A lysine on a helix of the target, a bacterial virulence protein, lay within reach of all three binding loops of the starting nanobody. Its hydrocarbon stem offered a surface for packing, and its charged tip a partner for polar groups.

Target sequence: MSLFIDHVVITVTDINKSIHFYSNILGMELQEFLSTTDNEKRKSLKFGTQKINLHEASKPFKPHAHNPLPGTMDICFLSEINVNDWIKIFDKFDIKIEDGPVIKTGANGTIKSIYVRDPDKNLIEISNQNY

Starting nanobody: EVQLVESGGGLVQPGGSLTLSCAASGSVDLIIALAWYRQAPGKKRELVAEILSRGITNYMDSVKGRFTISRDNAKNSVYLQMNSLRAEDTAVYYCAALLLRGGLITKYHWGQGTLVTVSS

This is the structural model for those sequences.
């Protein structure tokens, strides 16, 4: 297979709250760069070999999704950190566990998952593959 | 780093009570859970009780209803009230802190242990 996800875009209401959630709590690396098109600073969140680009809902960078709206993402992250430790991390930061731990089917077999909401109510699943 | 100093162990008769204390110092803001573990001779170290940052508690089945974990955030201290002690509770009890460091590194830090002996 010659296709891999390089990045996805999320549209956010409050970029600082999103950075706090994905970087401070989830441990992604905040990166800033200047766009070659409009020479404006853009922000992304790097994790592993992928990244999430952040667009502000008030002024999404073009081109963008047809409906660039907050709260439209539903995504699963695999983690080597045990979901039981994630529960303790989320407790520290007062993030509610909406569901789990529960057993689900992932792309490469059974996963053990917990679910939380980010600041825009995107559904965030965190899972262990080898539980 | 954190330092954990336990106290309160000793010799007690079956049916008696003890309170274990653990004072945490150093990088206490990194702590995401405080716990008591115990290890009897020849046995693996096992979780007895834990308390999370916002107060959720968990207990091993054999101590439910007899032991109570609590914390005092102003003193950075965790306590284990042990009631209705049985001979099977004899062990070295360890205070533990689970720390969350940068890069999502989690690791337990351990105190030196305090011996609890339940014997006639």
């Amino acid at each position: 297979m010659s296709l891999f996800i390089d990045h996805v875009v999320i549209t956010v209401t409050d970029i600082n709250k999103s950075i706090h959630f994905y970087s401070n709590i989830l441990g992604m690396e905040l990166q800033e760069f200047l766009s070659t098109t409009d020479n404006e600073k853009r922000k992304s969140l790097k994790f592993g070999t992928q990244k999430i680009n952040l667009h502000e809902a008030s002024k999404p960078f073009k081109p963008h999704a047809h409906n660039p709206l907050p709260g439209t993402m539903d995504i699963c992250f695999l983690s080597e950190i045990n979901v039981n430790d994630w529960i303790k991390i989320f407790d520290k930061f007062d993030i509610k566990i909406e569901d789990g731990p529960v057993i689900k089917t992932g792309a490469n077999g059974t996963i053990k998952s917990i679910y939380v909401r980010d600041p825009d109510k995107n559904l965030i699943e965190i899972s262990n593959q080898n539980y | 780093e954190v330092q954990l100093v336990e106290s309160g162990g000793g010799l007690v008769q079956p049916g008696g009570s003890l309170t274990l204390s653990c004072a945490a110092s150093g990088s206490v803001d990194l702590i995401i859970a405080l716990a008591w573990y115990r290890q009897a001779p020849g046995k693996k170290r096992e979780l007895v009780a834990e308390i999370l940052s916002r107060g959720i508690t968990n207990y091993m089945d054999s101590v439910k209803g007899r032991f109570t974990i609590s914390r005092d955030n102003a003193k950075n201290s965790v306590y284990l009230q042990m009631n209705s002690l049985r001979a099977e509770d004899t062990a070295v009890y360890y205070c533990a802190a689970l720390l969350l460091r940068g890069g999502l590194i989690t690791k337990y830090h351990w105190g030196q242990g305090t011996l609890v002996t339940v014997s006639s």

Numbering runs sequentially along each chain and follows no antibody scheme. None of these binders was made or assayed; all structures and binding effects were computed.

That lysine, K88, formed a salt bridge with binder E50 and a hydrogen bond with binder Y108, while binder I32 and L52 rested against it. Nearby, the backbone of CDR1 hydrogen-bonded to target K92, and that of CDR2 to target D91. In CDR3, L100 touched target I89, and L104 lay against target L26, G27, I81 and W86. This design was the first reference.

## Round 1: S53->T and R101->L

Together, S53->T and R101->L were predicted to render the binder far stickier toward the target. In CDR2, T53 kept serine's backbone hydrogen bond to target D91 and its packing against K92. CDR3 position 101 had no lasting contact before or after, and binder Y108 lost its bond to target K88. The contacts did not explain the gain. The pair became the reference.

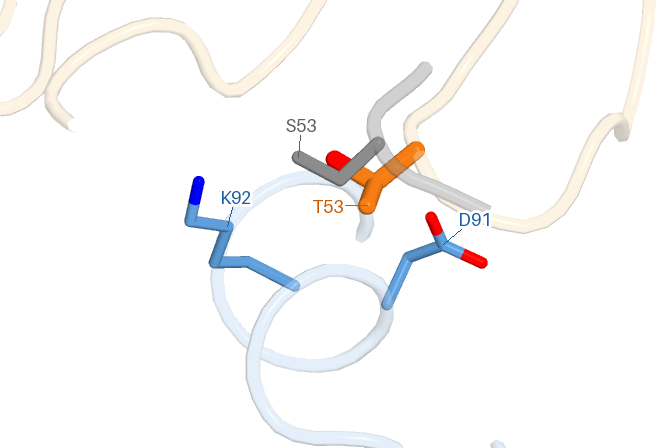
S53->T beside target D91 and K92, with the old side chain gray, the new one orange and target residues blue. In every panel, a dashed line is a polar contact in that particular model; the text follows the consensus of the predictions, so the two can differ.

## Round 2: L52->Y

The binder was changed by L52->Y, and what followed for predicted binding was severe impairment. In CDR2, leucine had fitted against target K88 and D91, whereas the tyrosine variant could not be placed reliably. The ring may have been awkwardly large for this position. The reference stood.

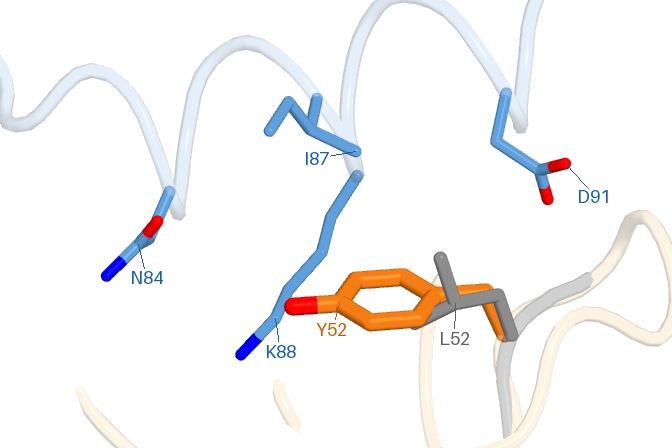
L52->Y laid onto the reference pose, near target N84, I87, K88 and D91.

## Round 3: L98->N and L104->V

In silico, L98->N with L104->V lowered affinity sharply. In CDR3, position 98 traded packing against target K88 for a hydrogen bond, while the shorter V104 lost leucine's contacts with target G27, I81 and W86. Binder I105 settled against target D85 and I89, but the bonds from binder I31 to target K92 and binder T106 to target D85 disappeared. Neither mutation could be blamed alone, and neither was kept.

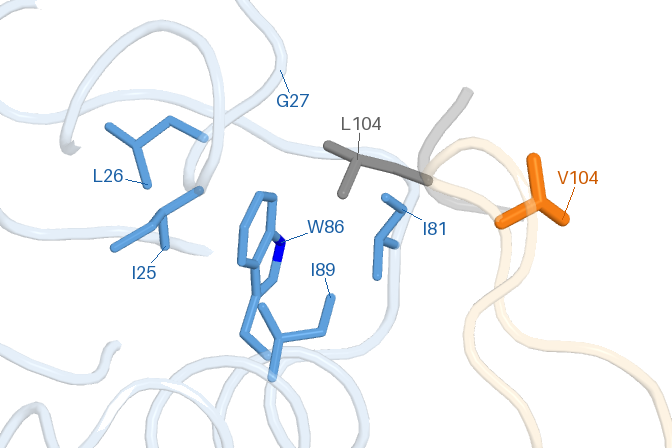
L104->V near target G27, I81 and W86.

## Round 4: T53->P and T106->V

T53->P and T106->V left the modelled binder much less sticky. P53 only grazed target D91, giving up the backbone bond there and the packing against K92, plausibly because proline has no amide hydrogen to donate. In CDR3, V106 still rested on target D85 but lacked threonine's hydroxyl to bond with it. Binder I31 also lost its backbone bond. Both mutations were dropped.

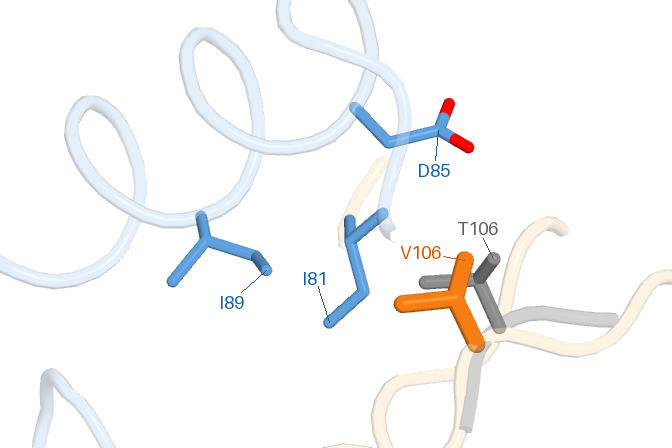
T106->V near target I81, D85 and I89.

## Round 5: I105->G

The mutation I105->G was followed by an enhancement of predicted binding. This CDR3 isoleucine had made no persistent contact, and glycine merely brushed target I81. Binder I32 gained packing against target I89, while binder L104 left target I81 and W86. Glycine may have let the loop relax, although the contacts gave no clear reason. The variant became the reference.

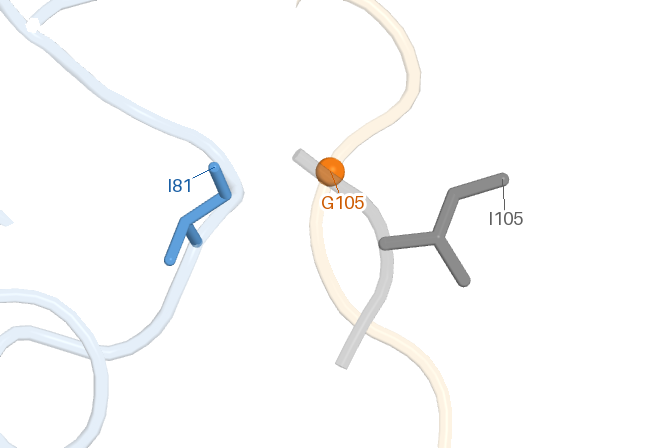
I105->G beside target I81.

## Round 6: I32->T and L52->Y

Combining I32->T with L52->Y was expected to lower affinity greatly. In CDR1, I32 had spanned target K88, I89 and K92, but the smaller, more polar threonine reached only K92. Y52 this time retained leucine's partners, target K88 and D91, while binder T106 lost its bond to target D85. Since tyrosine had already fared badly alone, the cost of threonine remained uncertain. The reference was retained.

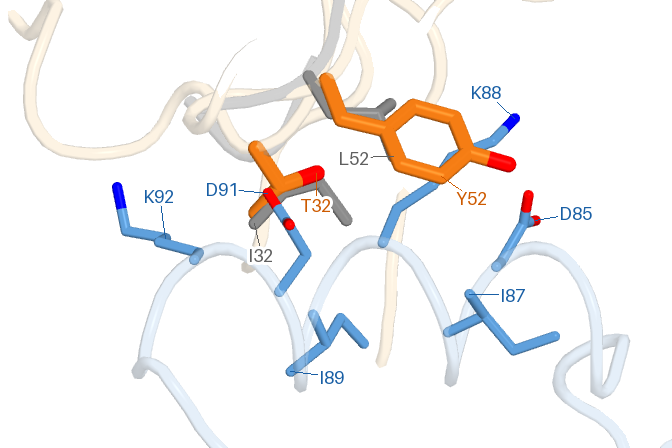
I32->T and L52->Y among target K88, I89, D91 and K92.

## Round 7: I31->P and L52->F

I31->P and L52->F rendered the binder far less sticky in the prediction. No dependable pose emerged to show what became of the backbone bond from binder I31 to target K92, or of the packing at binder position 52. Proline may have distorted CDR1, and phenylalanine may have crowded the target helix. Neither was carried forward.

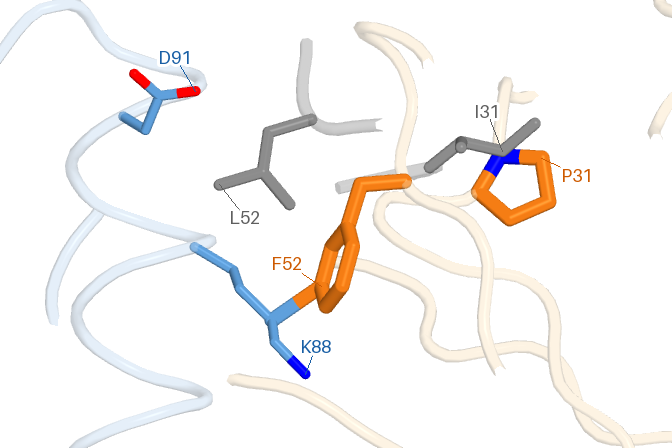
L52->F and I31->P with target K88 and D91.

## Round 8: R54->S and L100->Y

The binder received R54->S and L100->Y, and computed binding was greatly enhanced. In CDR2, S54 gave up arginine's packing and its salt bridge to target D94, but kept the backbone bond to D91 and added a side-chain bond to it. In CDR3, leucine had touched only target I89. Tyrosine lay against target I25, I89 and F93 and hydrogen-bonded to the backbone of I25, as suits a ring with a polar tip on a nonpolar patch. Both mutations entered the reference.

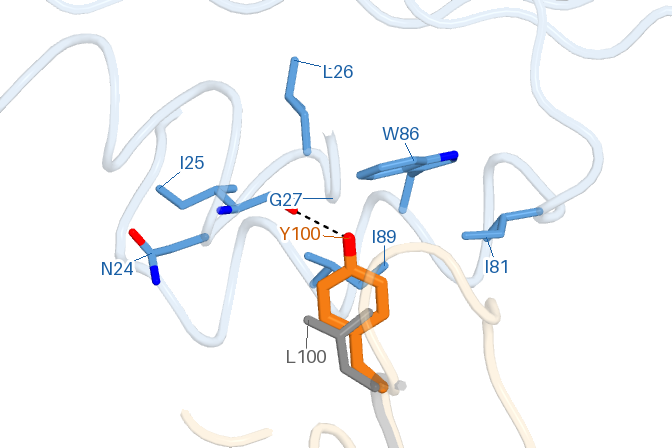
L100->Y near target I25, L26, W86 and I89.

## Round 9: I32->W and T53->L

By calculation, I32->W with T53->L reduced affinity steeply. The original residues had both leaned on target K92, and the variant found no convincing placement. Enlarging two side chains so close to the helix probably overfilled the space, though their effects were not separated. The reference stayed as it was.

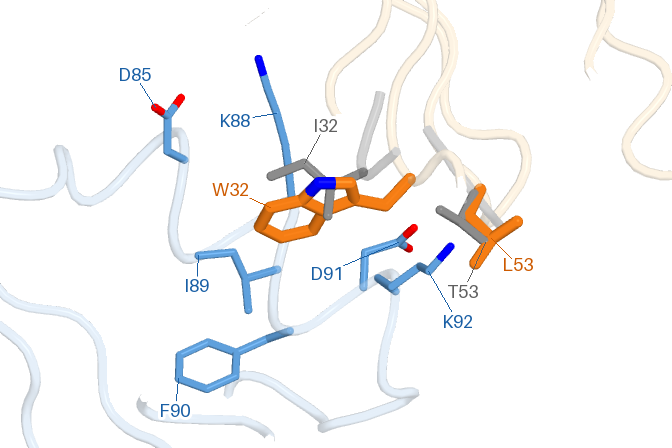
I32->W and T53->L laid onto the reference pose, near target K88, I89, D91 and K92.

## Round 10: Y100->T and G105->M

Y100->T and G105->M were predicted to make the binder much less sticky. T100 held on to target I89 but lost I25 and F93, along with the hydrogen bond. M105 skimmed target I81 much as glycine had, and binder L104 gained contact with target G27. The missing ring seemed the likelier cause, but methionine could also have restricted the loop. The pair was set aside.

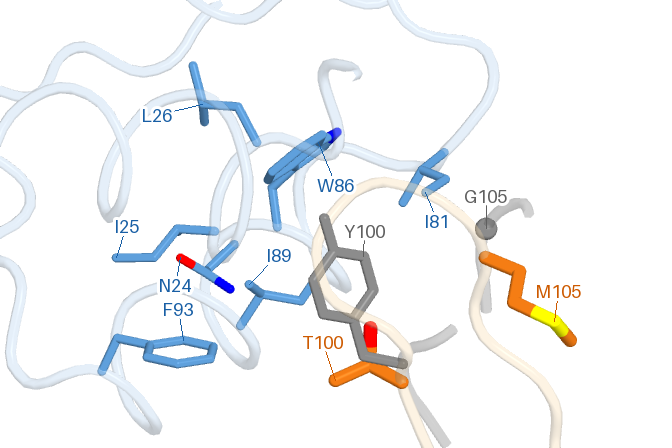
Y100->T and G105->M near target I25, I81, I89 and F93.

## Round 11: E50->W and S54->N

After E50->W and S54->N, modelled binding suffered a large impairment. Tryptophan removed the CDR2 salt bridge to target K88 and made no stable contact in return. N54 still bonded to target D91 and packed against it, but the backbone bond was gone. Binder T53 also let go of target D91 and K92, and binder Y100 stopped packing against target I25, suggesting a wider loosening. Neither mutation was kept.

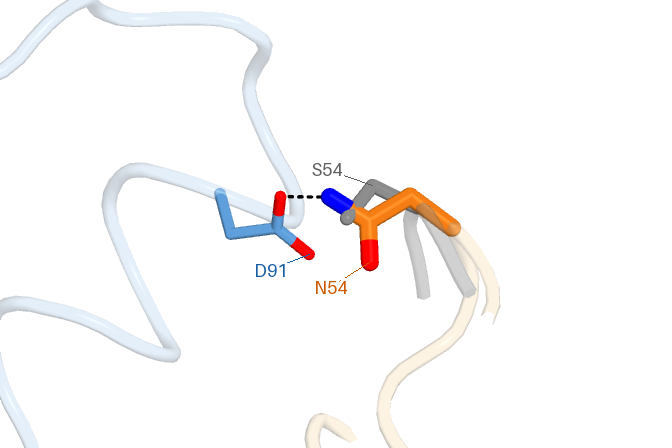
S54->N beside target D91.

## Round 12: D29->R and Y108->Q

In silico, D29->R with Y108->Q left affinity about the same. CDR1 position 29 bonded to target K92 through its backbone, which probably explained why reversing its charge was tolerated. In CDR3, Q108 lost only a glancing contact with target K88, and binder Y100 no longer packed against target I25. The reference was not replaced.

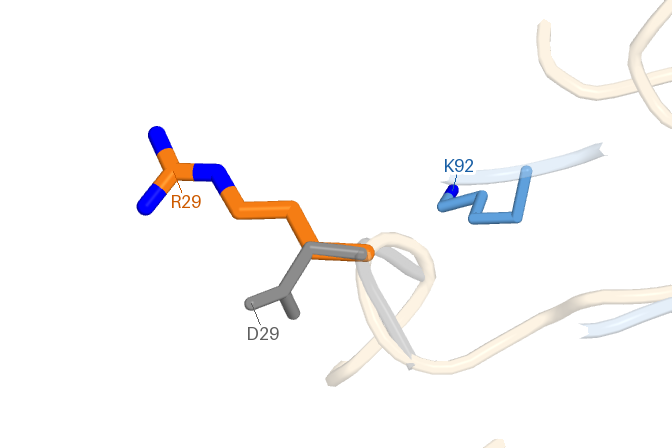
D29->R beside target K92.

## Round 13: Y100->M

Y100->M rendered the modelled binder less sticky. Methionine, long and flexible, still reached target I89 and F93, but it neither packed against I25 nor bonded to its backbone. Covering part of the patch apparently could not match the ring and hydroxyl together. Tyrosine stayed.

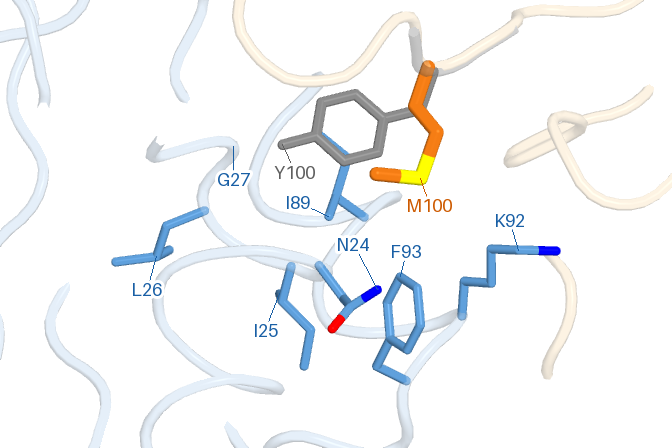
Y100->M near target I25, I89 and F93.

## Round 14: S54->R and Y100->G

The binder was altered by S54->R and Y100->G, with heavy impairment of predicted binding. R54 recovered its packing and its salt bridge to target D94 at the price of serine's side-chain bond to D91. G100 kept none of tyrosine's contacts. The restored charge pair evidently did not compensate, and the reference held.

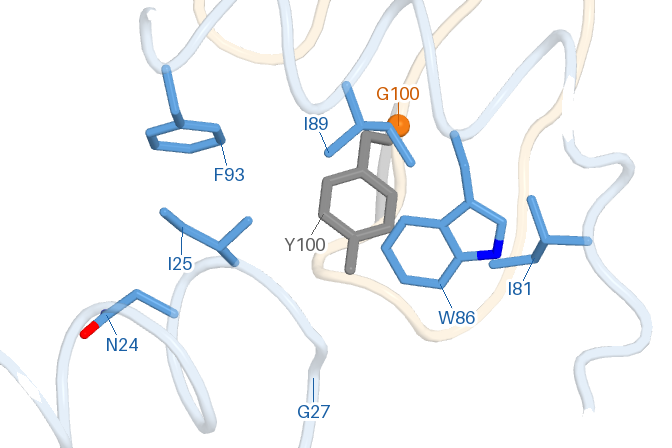
Y100->G near target I25, I89 and F93.

## Round 15: Y100->G

On its own, Y100->G lowered computed affinity. Contacts with target I25, I89 and F93 again vanished, yet the penalty was milder than when arginine also occupied binder position 54. This suggested that serine was preferable there, and that both mutations of round 8 had contributed. Glycine was not adopted.

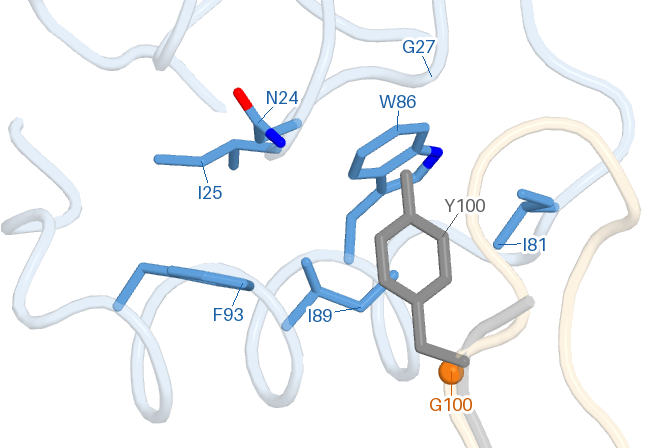
Y100->G with target N24, I25, W86, I89 and F93.

## Round 16: D29->R and L52->V

D29->R and L52->V were predicted to leave the binder about as sticky as before. R29 again preserved the backbone bond to target K92, and V52 maintained the packing against target K88 and D91. A smaller aliphatic residue thus appeared to fit where aromatic ones had fared poorly. The reference was unchanged.

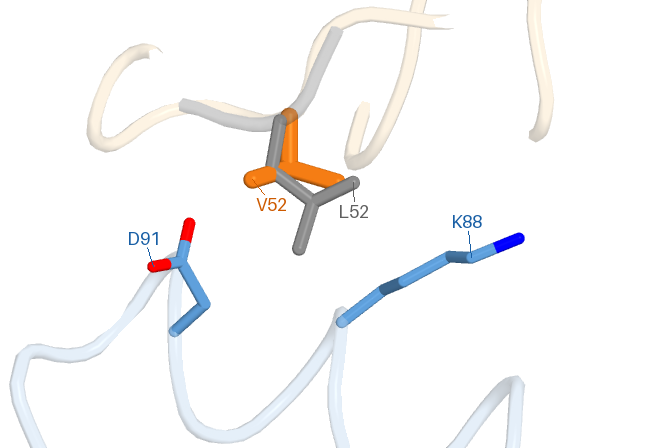
L52->V beside target K88 and D91.

## Round 17: Y100->I

The mutation Y100->I brought an impairment of modelled binding. Like leucine and threonine at this position, isoleucine touched only target I89. A nonpolar side chain was seemingly not enough without the reach to target I25 and F93 or the hydrogen bond. The reference kept tyrosine.

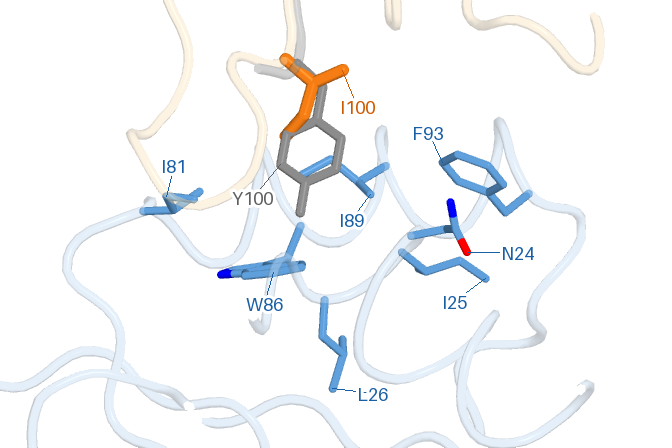
Y100->I near target I25, I89 and F93.

## Round 18: T53->S

T53->S was not expected to alter affinity appreciably. Serine made the same backbone bond to target D91 and likewise rested against K92, so threonine's methyl group seemed dispensable. This hinted that R101->L had mattered in round 1, although the binder had since changed elsewhere. T53 remained.

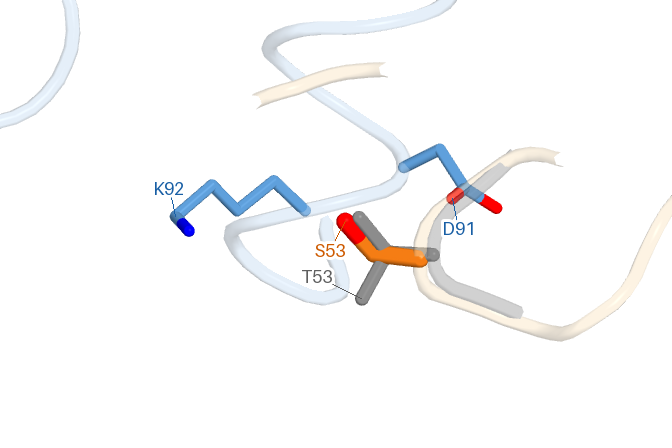
T53->S beside target D91 and K92.

## The design and its site

The best design overall was the reference from round 8, carrying S53->T, R54->S, L100->Y, R101->L and I105->G. It was predicted to bind far better than the start, with a confidently modelled interface.

Final nanobody: EVQLVESGGGLVQPGGSLTLSCAASGSVDLIIALAWYRQAPGKKRELVAEILTSGITNYMDSVKGRFTISRDNAKNSVYLQMNSLRAEDTAVYYCAALLYLGGLGTKYHWGQGTLVTVSS

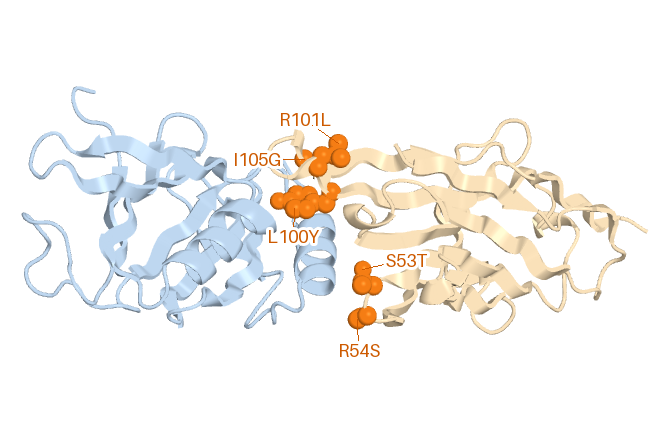
The whole final complex, with the target pale blue, the binder pale orange and side chains that differ from the start as orange spheres.

The predictions favored a binder that met target K88 with both charge and nonpolar surface: an acidic residue at binder position 50, isoleucine at 32, and leucine or valine at 52. Backbone bonds ran from binder positions 29 and 31 to target K92, and from 53 and 54 to target D91. Position 29 tolerated either charge, while the better designs had small hydroxyl-bearing residues at 53 and 54, and threonine at 106 to bond with target D85. The best-isolated preference was for tyrosine at binder position 100, covering target I25, I89 and F93 and bonding to the backbone of I25.

The predictions disfavored tyrosine at binder position 52 and smaller or nonaromatic residues at 100. On the weaker evidence of paired mutations, they also argued against proline at 31 or 53, added bulk at 32 or 53, phenylalanine at 52, and removal of the polar groups at 50 and 106.